User: The target is a Streptomyces carrier domain-containing protein, or possibly one domain of it: MTENTAVDTAAGTAAPHSIEAIVATLEDAIAVDRPRRDLRLTDSISQDIRLDSLALLEVLTRVEEEFGIELIDTPETYTAGTVGDLAAVIQSKVAATGADTGQAV

The starting binder is this nanobody: QVQLQESGGGLVQAGGSLRLSCAASGSISSFKLNGWYRQAPGKEREQVAGITRTGVLMYADSVKGRFTISRDNDTVYLQMNSLKPEDTAVYYCAAVFVYRGGGRTIETYWGQGTQVTVSS

Predicted complex (target, then binder):
């Protein structure tokens, strides 16, 4: 009747730090200095969004602040080619901080 | 209070090489990124190359295979080979700090620039 259906309380990961939530944070972080745009997981950071390294760092500092994580010294951050790749790096870093893996229960 | 000093610019014929240096004075232990940018007359400043604190290298497509960024203690270098007239620009060194304050804050320090002129 009532379900334990991975309502995000399960052994799974992070409803609060889902890929969708991370993408929304990226959209907000980019929109600080640029017109707001919707991001798709397949969008290329360099070609579709057109962030150079300095602009990317500006975005990353905002994401670091939001999630309390370290991205700028993480090499995988810079090899991420798409929004989806970057979101996965962020999700992995959030999981590694224990905020997500705190095993809510 | 970081001060950046570029050197190594000048006039060179196409196909030649130059090595730019950027020496930092003051505390640089918190740099997250060092980079080289350039601005040609009538154009916007563009990234050329970057090196992270952990050594990840980044290059603009227009310079890949010709330019190499490197870092030695408090000095950042840009080796520029196979120079072309379109590489003519003022080249700027940049260093990026991230402050831990109420909300993280990024601050970019820029050098004064060094002119690179590539004659054909």
């Amino acid at each position: 009747m009532t379900e334990n259906t991975a309502v995000d309380t399960a052994a799974g990961t992070a409803a609060p730090h889902s890929i969708e939530a991370i993408v929304a944070t990226l959209e907000d972080a980019i929109a600080v200095d640029r017109p707001r745009r919707d991001l798709r997981l397949t969008d290329s950071i360099s070609q579709d969004i057109r962030l150079d390294s300095l602009a990317l760092l500006e975005v990353l500092t905002r994401v670091e602040e939001e999630f309390g994580i370290e991205l700028i010294d993480t090499p995988e951050t810079y090899t991420a080619g798409t929004v989806g790749d970057l979101a996965a790096v962020i999700q992995s870093k959030v999981a590694a901080t224990g905020a997500d893996t705190g095993q809510a229960v | 209070q970081v001060q950046l000093q570029e050197s190594g610019g000048g006039l060179v014929q196409a196909g030649g090489s130059l090595r730019l240096s950027c020496a930092a004075s003051g505390s640089i232990s918190s740099f997250k990124l060092n980079g080289w940018y350039r601005q040609a007359p009538g154009k916007e400043r563009e990234q050329v190359a970057g090196i992270t604190r952990t050594g990840v290298l980044m290059y603009a497509d227009s310079v890949k295979g010709r330019f190499t960024i490197s870092r030695d203690n408090d000095t950042v270098y840009l080796q520029m080979n196979s120079l072309k007239p379109e590489d003519t620009a003022v080249y700027y060194c940049a260093a990026v700090f991230v402050y831990r304050g109420g909300g993280r804050t990024i601050e970019t320090y820029w050098g004064q620039g060094t002119q690179v002129t590539v004659s054909s």

Where do they meet?

Expert: The site is mostly helical, with target Leu54, Leu57, Ile72 and Tyr78 offering hydrophobic surface, and Ser53, Thr61, Glu64, Glu65 and Asp73 offering polar groups. All three nanobody CDRs and some framework residues touch it. Numbering runs sequentially along each chain, with no antibody scheme. Every structure and binding effect here is a computed prediction, not a measurement.

User: Each round changes the incumbent, the best binder so far. What does Thr52Tyr do in CDR2?

Expert: Predicted affinity is much higher, making this the incumbent. Threonine reaches only target Tyr78. Tyrosine keeps that contact, packs against Ser53 and Leu57, and hydrogen-bonds to Ser53. Its long ring and hydroxyl appear to suit this mixed surface, outweighing lost framework contacts with target Leu54.

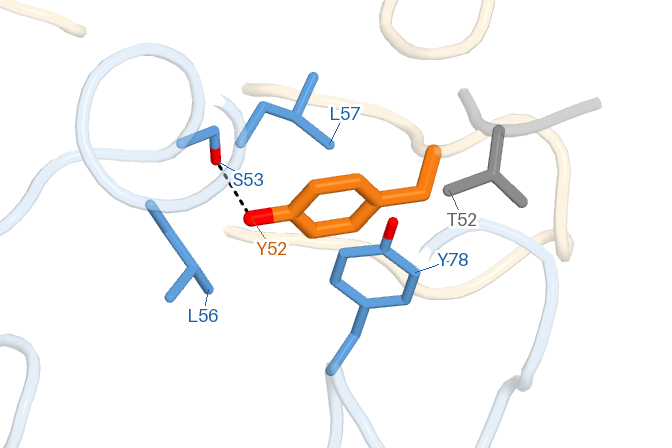
Thr52Tyr near target Ser53, Leu57 and Tyr78, with the old side chain gray, the new one orange and target residues blue. These views use one predicted model apiece and draw its polar contacts as dashes; the text counts only contacts that most of the models share.

User: What about Val56Thr, also in CDR2?

Expert: Computed binding is essentially unchanged, so the incumbent stays. Threonine, shaped like valine, still touches target Tyr78 but lets go of Thr79, suggesting that this second contact matters little.

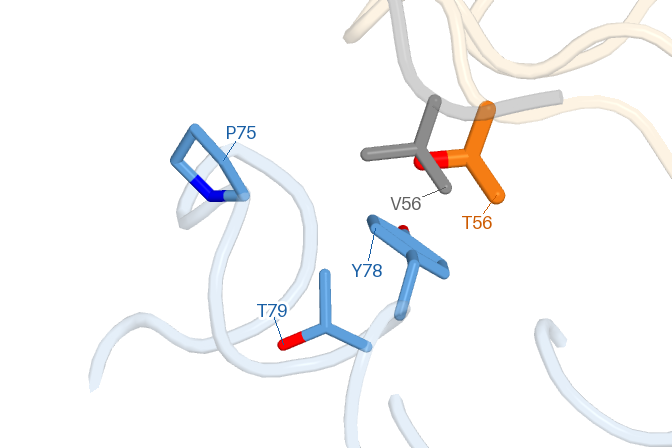
Val56Thr beside target Pro75, Tyr78 and Thr79.

User: And Lys32Thr and Leu33Met in CDR1, with Tyr52Asn and Val56Ala?

Expert: Predicted affinity is lower. Thr32 trades lysine's Ile72 contact and Asp73 salt bridge for target Leu57, while Asn52 and Ala56 retain only Tyr78. Met33 adds target Leu54 and binder Arg100 pairs with Glu70, apparently without making up the losses.

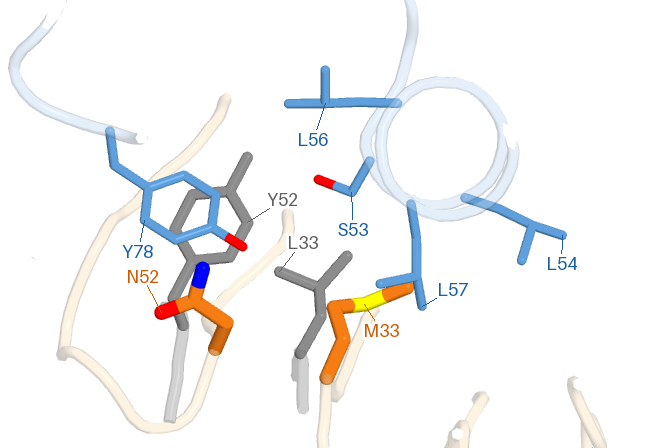
Leu33Met and Tyr52Asn with target Ser53, Leu54, Leu57 and Tyr78.

User: Next is Tyr52Gln, with Gly103Gln, Ile106Met and Thr108Ile in CDR3.

Expert: Computed binding goes down sharply. Gln52 holds target Tyr78 but misses Ser53 and Leu57. Gln103 finds no stable partner, Met106 preserves isoleucine's contacts, and Ile108 settles against target Leu54. Losing the tyrosine is a plausible cause, though it isn't isolated.

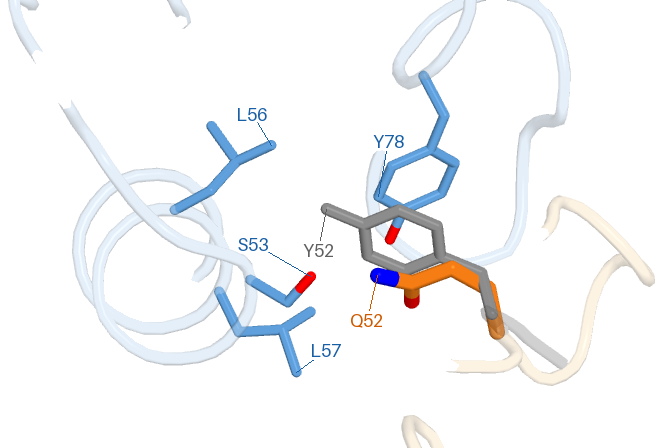
Tyr52Gln with target Ser53, Leu57 and Tyr78.

User: How does Val56Pro fare?

Expert: It is expected to hurt badly. Proline keeps target Tyr78 and loses Thr79, just as threonine does, so contacts don't explain the difference. Its constrained backbone and missing amide hydrogen may disturb CDR2.

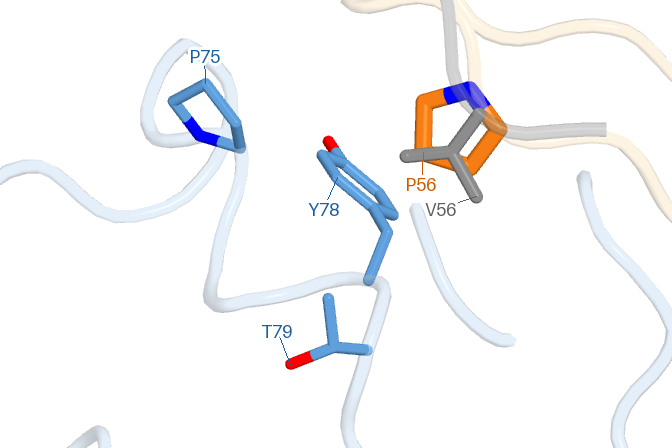
Val56Pro beside target Pro75, Tyr78 and Thr79.

User: What if Tyr52Met, Thr54Leu and Thr108Phe come together?

Expert: Predicted affinity is far lower. Met52 covers target Leu57 and Tyr78 but loses Ser53, hydrogen bond included. The binder's new Leu54 keeps threonine's partners, and Phe108 meets target Leu54. Hydrophobic packing alone may be a poor substitute for tyrosine's ring and hydroxyl.

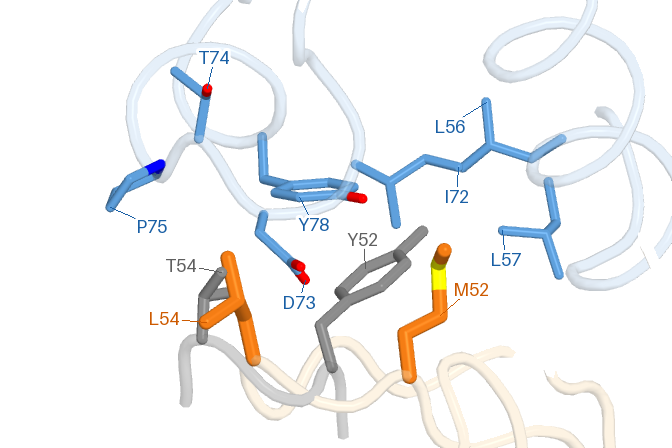
Thr54Leu and Tyr52Met with target Leu57, Asp73, Pro75 and Tyr78.

User: And Tyr52His, Thr54Ala and Ile106Ala?

Expert: Computed binding goes down a long way. His52 keeps target Tyr78 and hydrogen-bonds to the Ile72 backbone, but leaves Ser53 and Leu57. Ala54 retains Pro75 without Asp73 or Tyr78, and Ala106 only grazes Leu57, where isoleucine packs against both Leu57 and Glu58. The smaller side chains probably leave the interface underfilled.

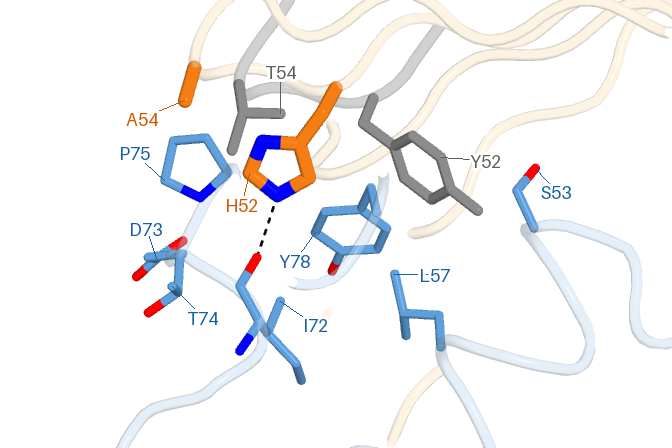
Tyr52His and Thr54Ala with target Ser53, Leu57, Ile72, Pro75 and Tyr78.

User: What comes of Lys32Leu, Tyr52Met, Arg104Asn and Ile106Gln?

Expert: The set is expected to hurt greatly. No reliable bound arrangement emerges, so the new contacts are unknown. The replacements remove the side chains that form salt bridges to target Asp73 and Glu64 and a hydrogen bond to Ser53, which may be too much at once.

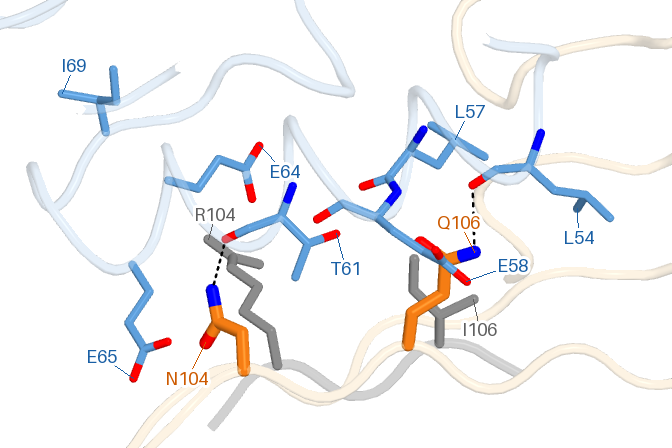
Ile106Gln and Arg104Asn with target Leu57, Glu58, Thr61, Glu64 and Glu65.

User: How about Lys32Arg, Arg53Glu, Met58Asp and Val98Leu?

Expert: Predicted affinity is much lower. Arg32 preserves the salt bridge to target Asp73 but loses Ile72, and Glu53 puts a negative charge near that same aspartate, where repulsion is likely. Asp58 gains a hydrogen bond to target Ser53, but Leu98 loses Thr61 and binder Thr54 loses its packing.

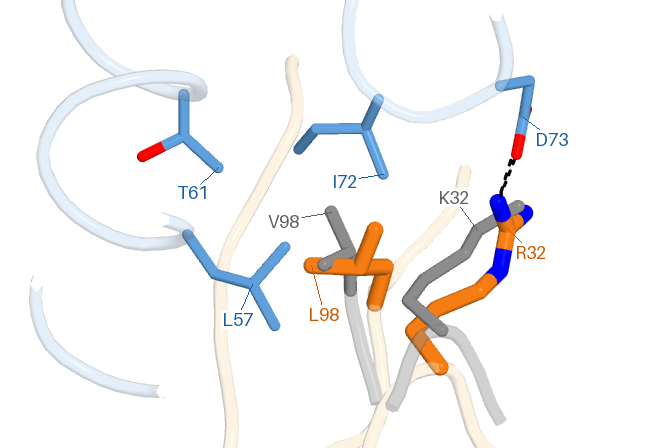
Lys32Arg and Val98Leu with target Leu57, Thr61, Ile72 and Asp73.

User: And Thr54Met, Val98Asn and Arg104Lys?

Expert: Computed binding goes down steeply. Met54 keeps threonine's partners, while Asn98 gives up target Ile72 and hydrogen-bonds to Thr61. Lys104 makes no lasting contact, whereas arginine lies along Thr61, Glu64 and Glu65. Positive charge alone seems insufficient to hold that position against the helix.

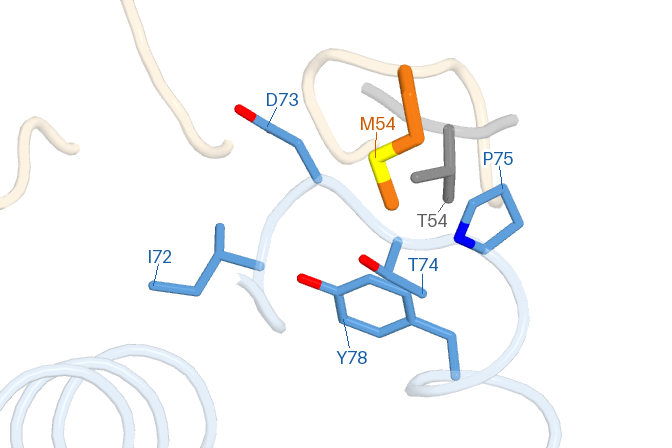
Thr54Met beside target Asp73, Pro75 and Tyr78.

User: What does Arg104Tyr do by itself?

Expert: Predicted affinity is about the same, and the incumbent stays. Tyrosine covers the same target Thr61, Glu64 and Glu65, with a hydrogen bond to Glu64 in place of the salt bridge. The charge therefore looks dispensable when a large side chain supplies both packing and a polar contact.

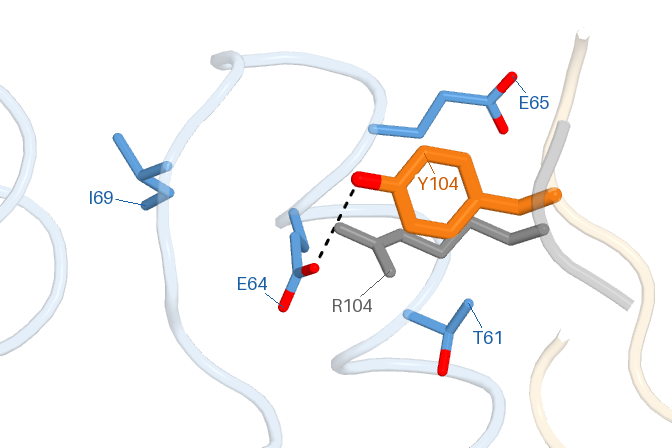
Arg104Tyr with target Thr61, Glu64 and Glu65.

User: Now Thr54Val, Arg100Tyr and Ile106Leu?

Expert: Together they are expected to help, and all three join Tyr52 in the new incumbent. Val54 keeps target Asp73, Pro75 and Tyr78, perhaps suiting the two rings better without a hydroxyl. Leu106 adds Thr61 to Leu57 and Glu58. Neither residue at position 100 makes a steady contact. No single replacement can take the credit.

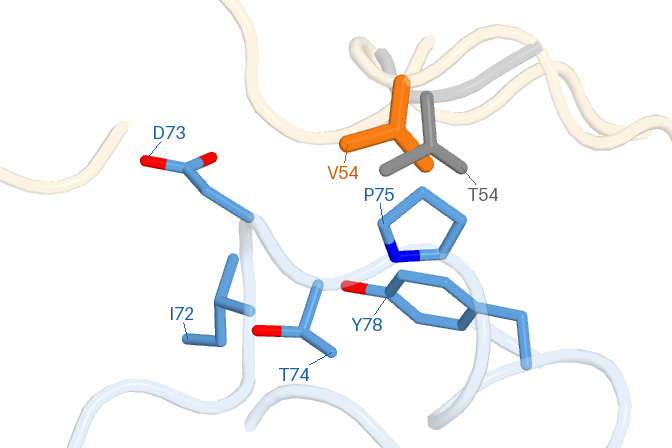
Thr54Val beside target Asp73, Pro75 and Tyr78.

User: What follows from Val54Gly, Arg104Met and Thr108Tyr?

Expert: Computed binding goes down heavily. Glycine abandons all of valine's packing and may loosen CDR2. Met104 lies along the target helix but loses the Glu64 salt bridge, and binder Tyr52 shifts its hydrogen bond to the backbone of target Ser53. A new hydrogen bond from Tyr108 to target Glu58 apparently cannot compensate.

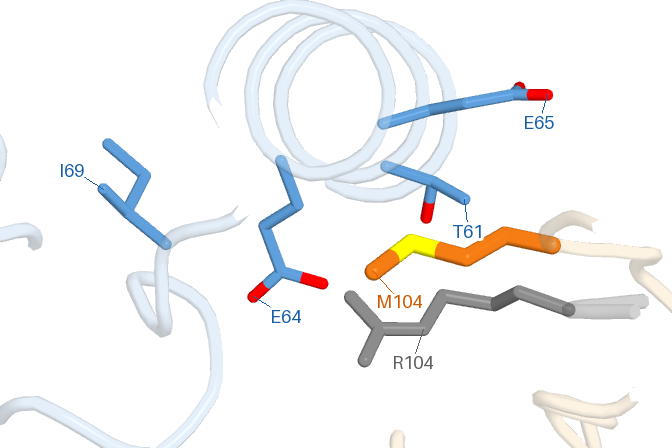
Arg104Met with target Thr61, Glu64 and Glu65.

User: And Leu33Gln, Arg53Thr, Tyr100Pro and Arg104Val?

Expert: Predicted affinity is far lower. Gln33 keeps leucine's partners and hydrogen-bonds to target Ser53, but sets a polar group against Leu57. Val104 loses the Glu64 salt bridge and merely brushes the helix. Positions 53 and 100 have little contact before or after, though proline could reshape CDR3.

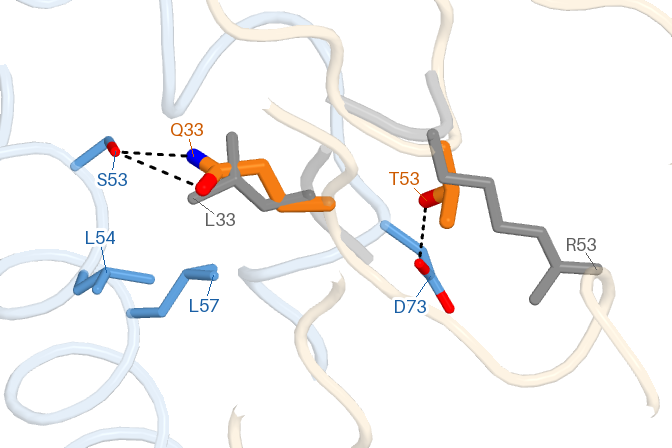
Leu33Gln and Arg53Thr with target Ser53, Leu57 and Asp73.

User: What about Lys32Tyr, Val54Pro, Val98Ile and Arg104Trp?

Expert: These are expected to hurt severely. The complex cannot be modelled with confidence, so no new contacts can explain the result. The salt bridges to target Asp73 and Glu64 both lose their binder partners, and proline may strain CDR2.

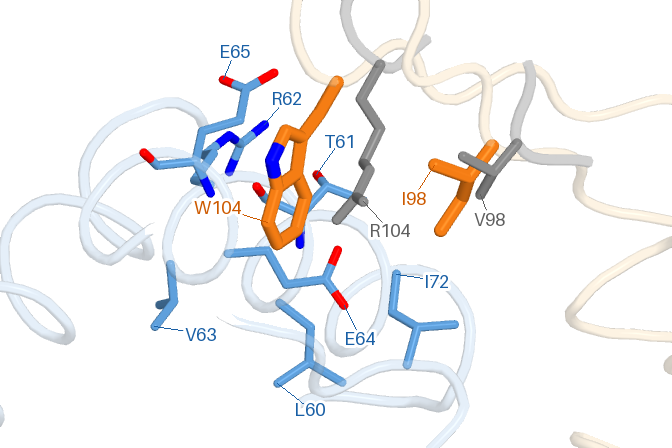
Arg104Trp and Val98Ile, laid onto the earlier design's pose, with target Thr61, Glu64, Glu65 and Ile72.

User: How do Arg53Leu, Val56Ile, Gly103Arg and Arg104Tyr fare?

Expert: Computed binding goes up, and all four pass into the incumbent. Where glycine has no partner, Arg103 forms a salt bridge with target Glu65. Tyr104 covers Thr61, Glu64 and Glu65, with a backbone hydrogen bond to Glu65, and binder Tyr100 now hydrogen-bonds to Glu64. Ile56 adds target Pro75 to Tyr78, while position 53 still only skims Asp73. Since Arg104Tyr alone is neutral earlier, the gain probably involves the other replacements.

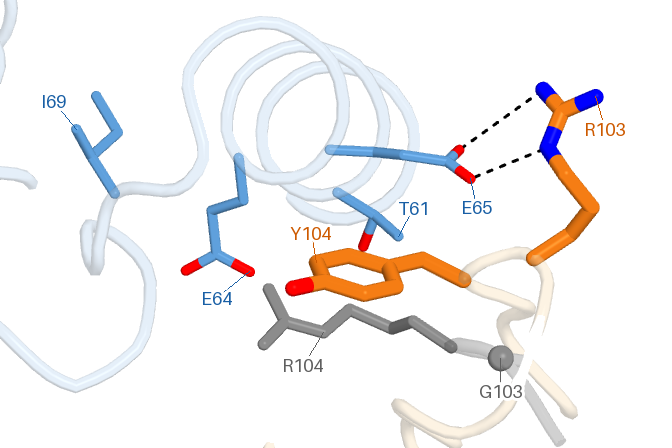
Arg104Tyr and Gly103Arg with target Thr61, Glu64 and Glu65.

User: And Leu33Tyr, Tyr52Ile, Ile56Phe and Tyr104Asn?

Expert: Predicted affinity is much lower. Tyr33 adds target Leu54, but Ile52 loses Ser53 and its hydrogen bond, Phe56 loses Pro75, and Asn104 scarcely reaches the helix. Weakened contacts at several places probably share the blame.

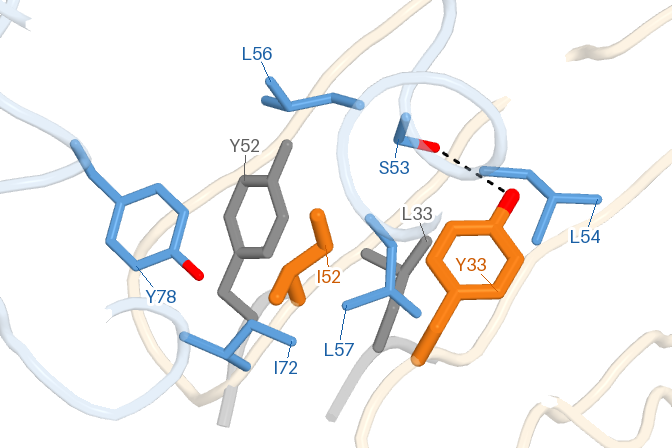
Tyr52Ile and Leu33Tyr with target Ser53, Leu54, Leu57 and Tyr78.

User: What does Leu33Val do alone?

Expert: Computed binding goes down sharply. Valine still touches target Ser53 and Leu57, but binder Tyr52 loses its contact with Leu57. Leucine's extra length and different branching may help seat both binder residues against that helix.

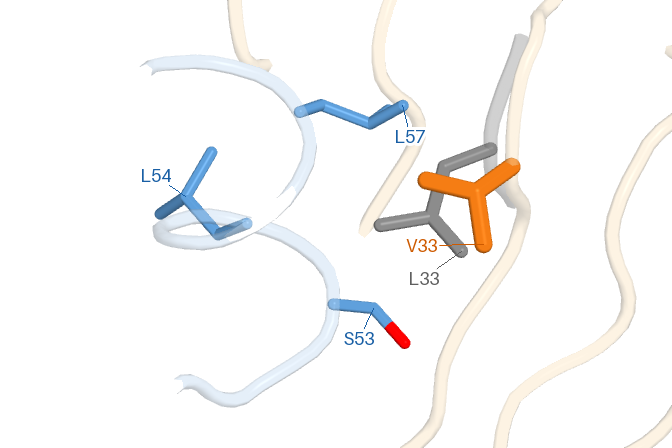
Leu33Val with target Ser53, Leu54 and Leu57.

User: Which design comes out best overall?

Expert: The incumbent carrying Thr52Tyr, Arg53Leu, Thr54Val, Val56Ile, Arg100Tyr, Gly103Arg, Arg104Tyr and Ile106Leu. Its predicted affinity is far higher than the starting design's, and its interface is confidently modelled.

Its sequence is: QVQLQESGGGLVQAGGSLRLSCAASGSISSFKLNGWYRQAPGKEREQVAGIYLVGILMYADSVKGRFTISRDNDTVYLQMNSLKPEDTAVYYCAAVFVYYGGRYTLETYWGQGTQVTVSS

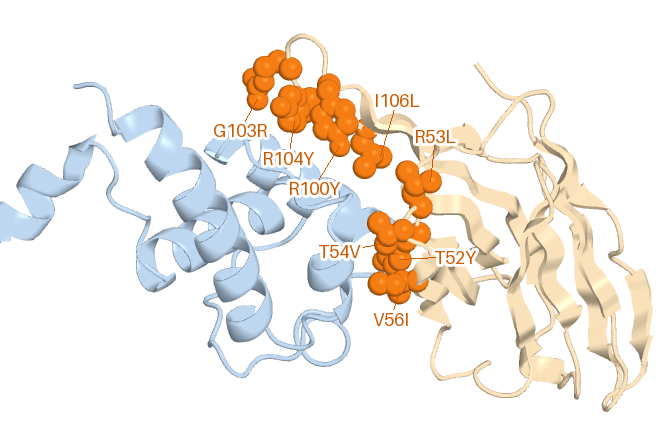
The whole final complex, with the target pale blue, the binder pale orange and side chains that differ from the start as orange spheres.

User: So what does this target want from a binder?

Expert: The predictions most clearly favor tyrosine at binder position 52, spanning target Ser53, Leu57 and Tyr78 with a hydrogen bond to Ser53, and leucine at 33 sharing that helix. Both are supported by single replacements.

With less certainty, they favor medium-sized aliphatic side chains at binder 54 and 56 against target Pro75 and Tyr78, and at 106 against Leu57. The target's acidic residues suit complementary partners: Lys32 for Asp73, Arg103 for Glu65, Tyr100 for Glu64, and tyrosine or arginine at 104 along the helix. Framework Tyr37 and Gln47, never varied, add hydrogen bonds around target Asp52 and Ser53.

The predictions argue against valine at binder 33 and proline at 56. From combined replacements, they also caution against giving up Tyr52 or Lys32, shrinking 54, 104 or 106, and placing negative charge near target Asp73.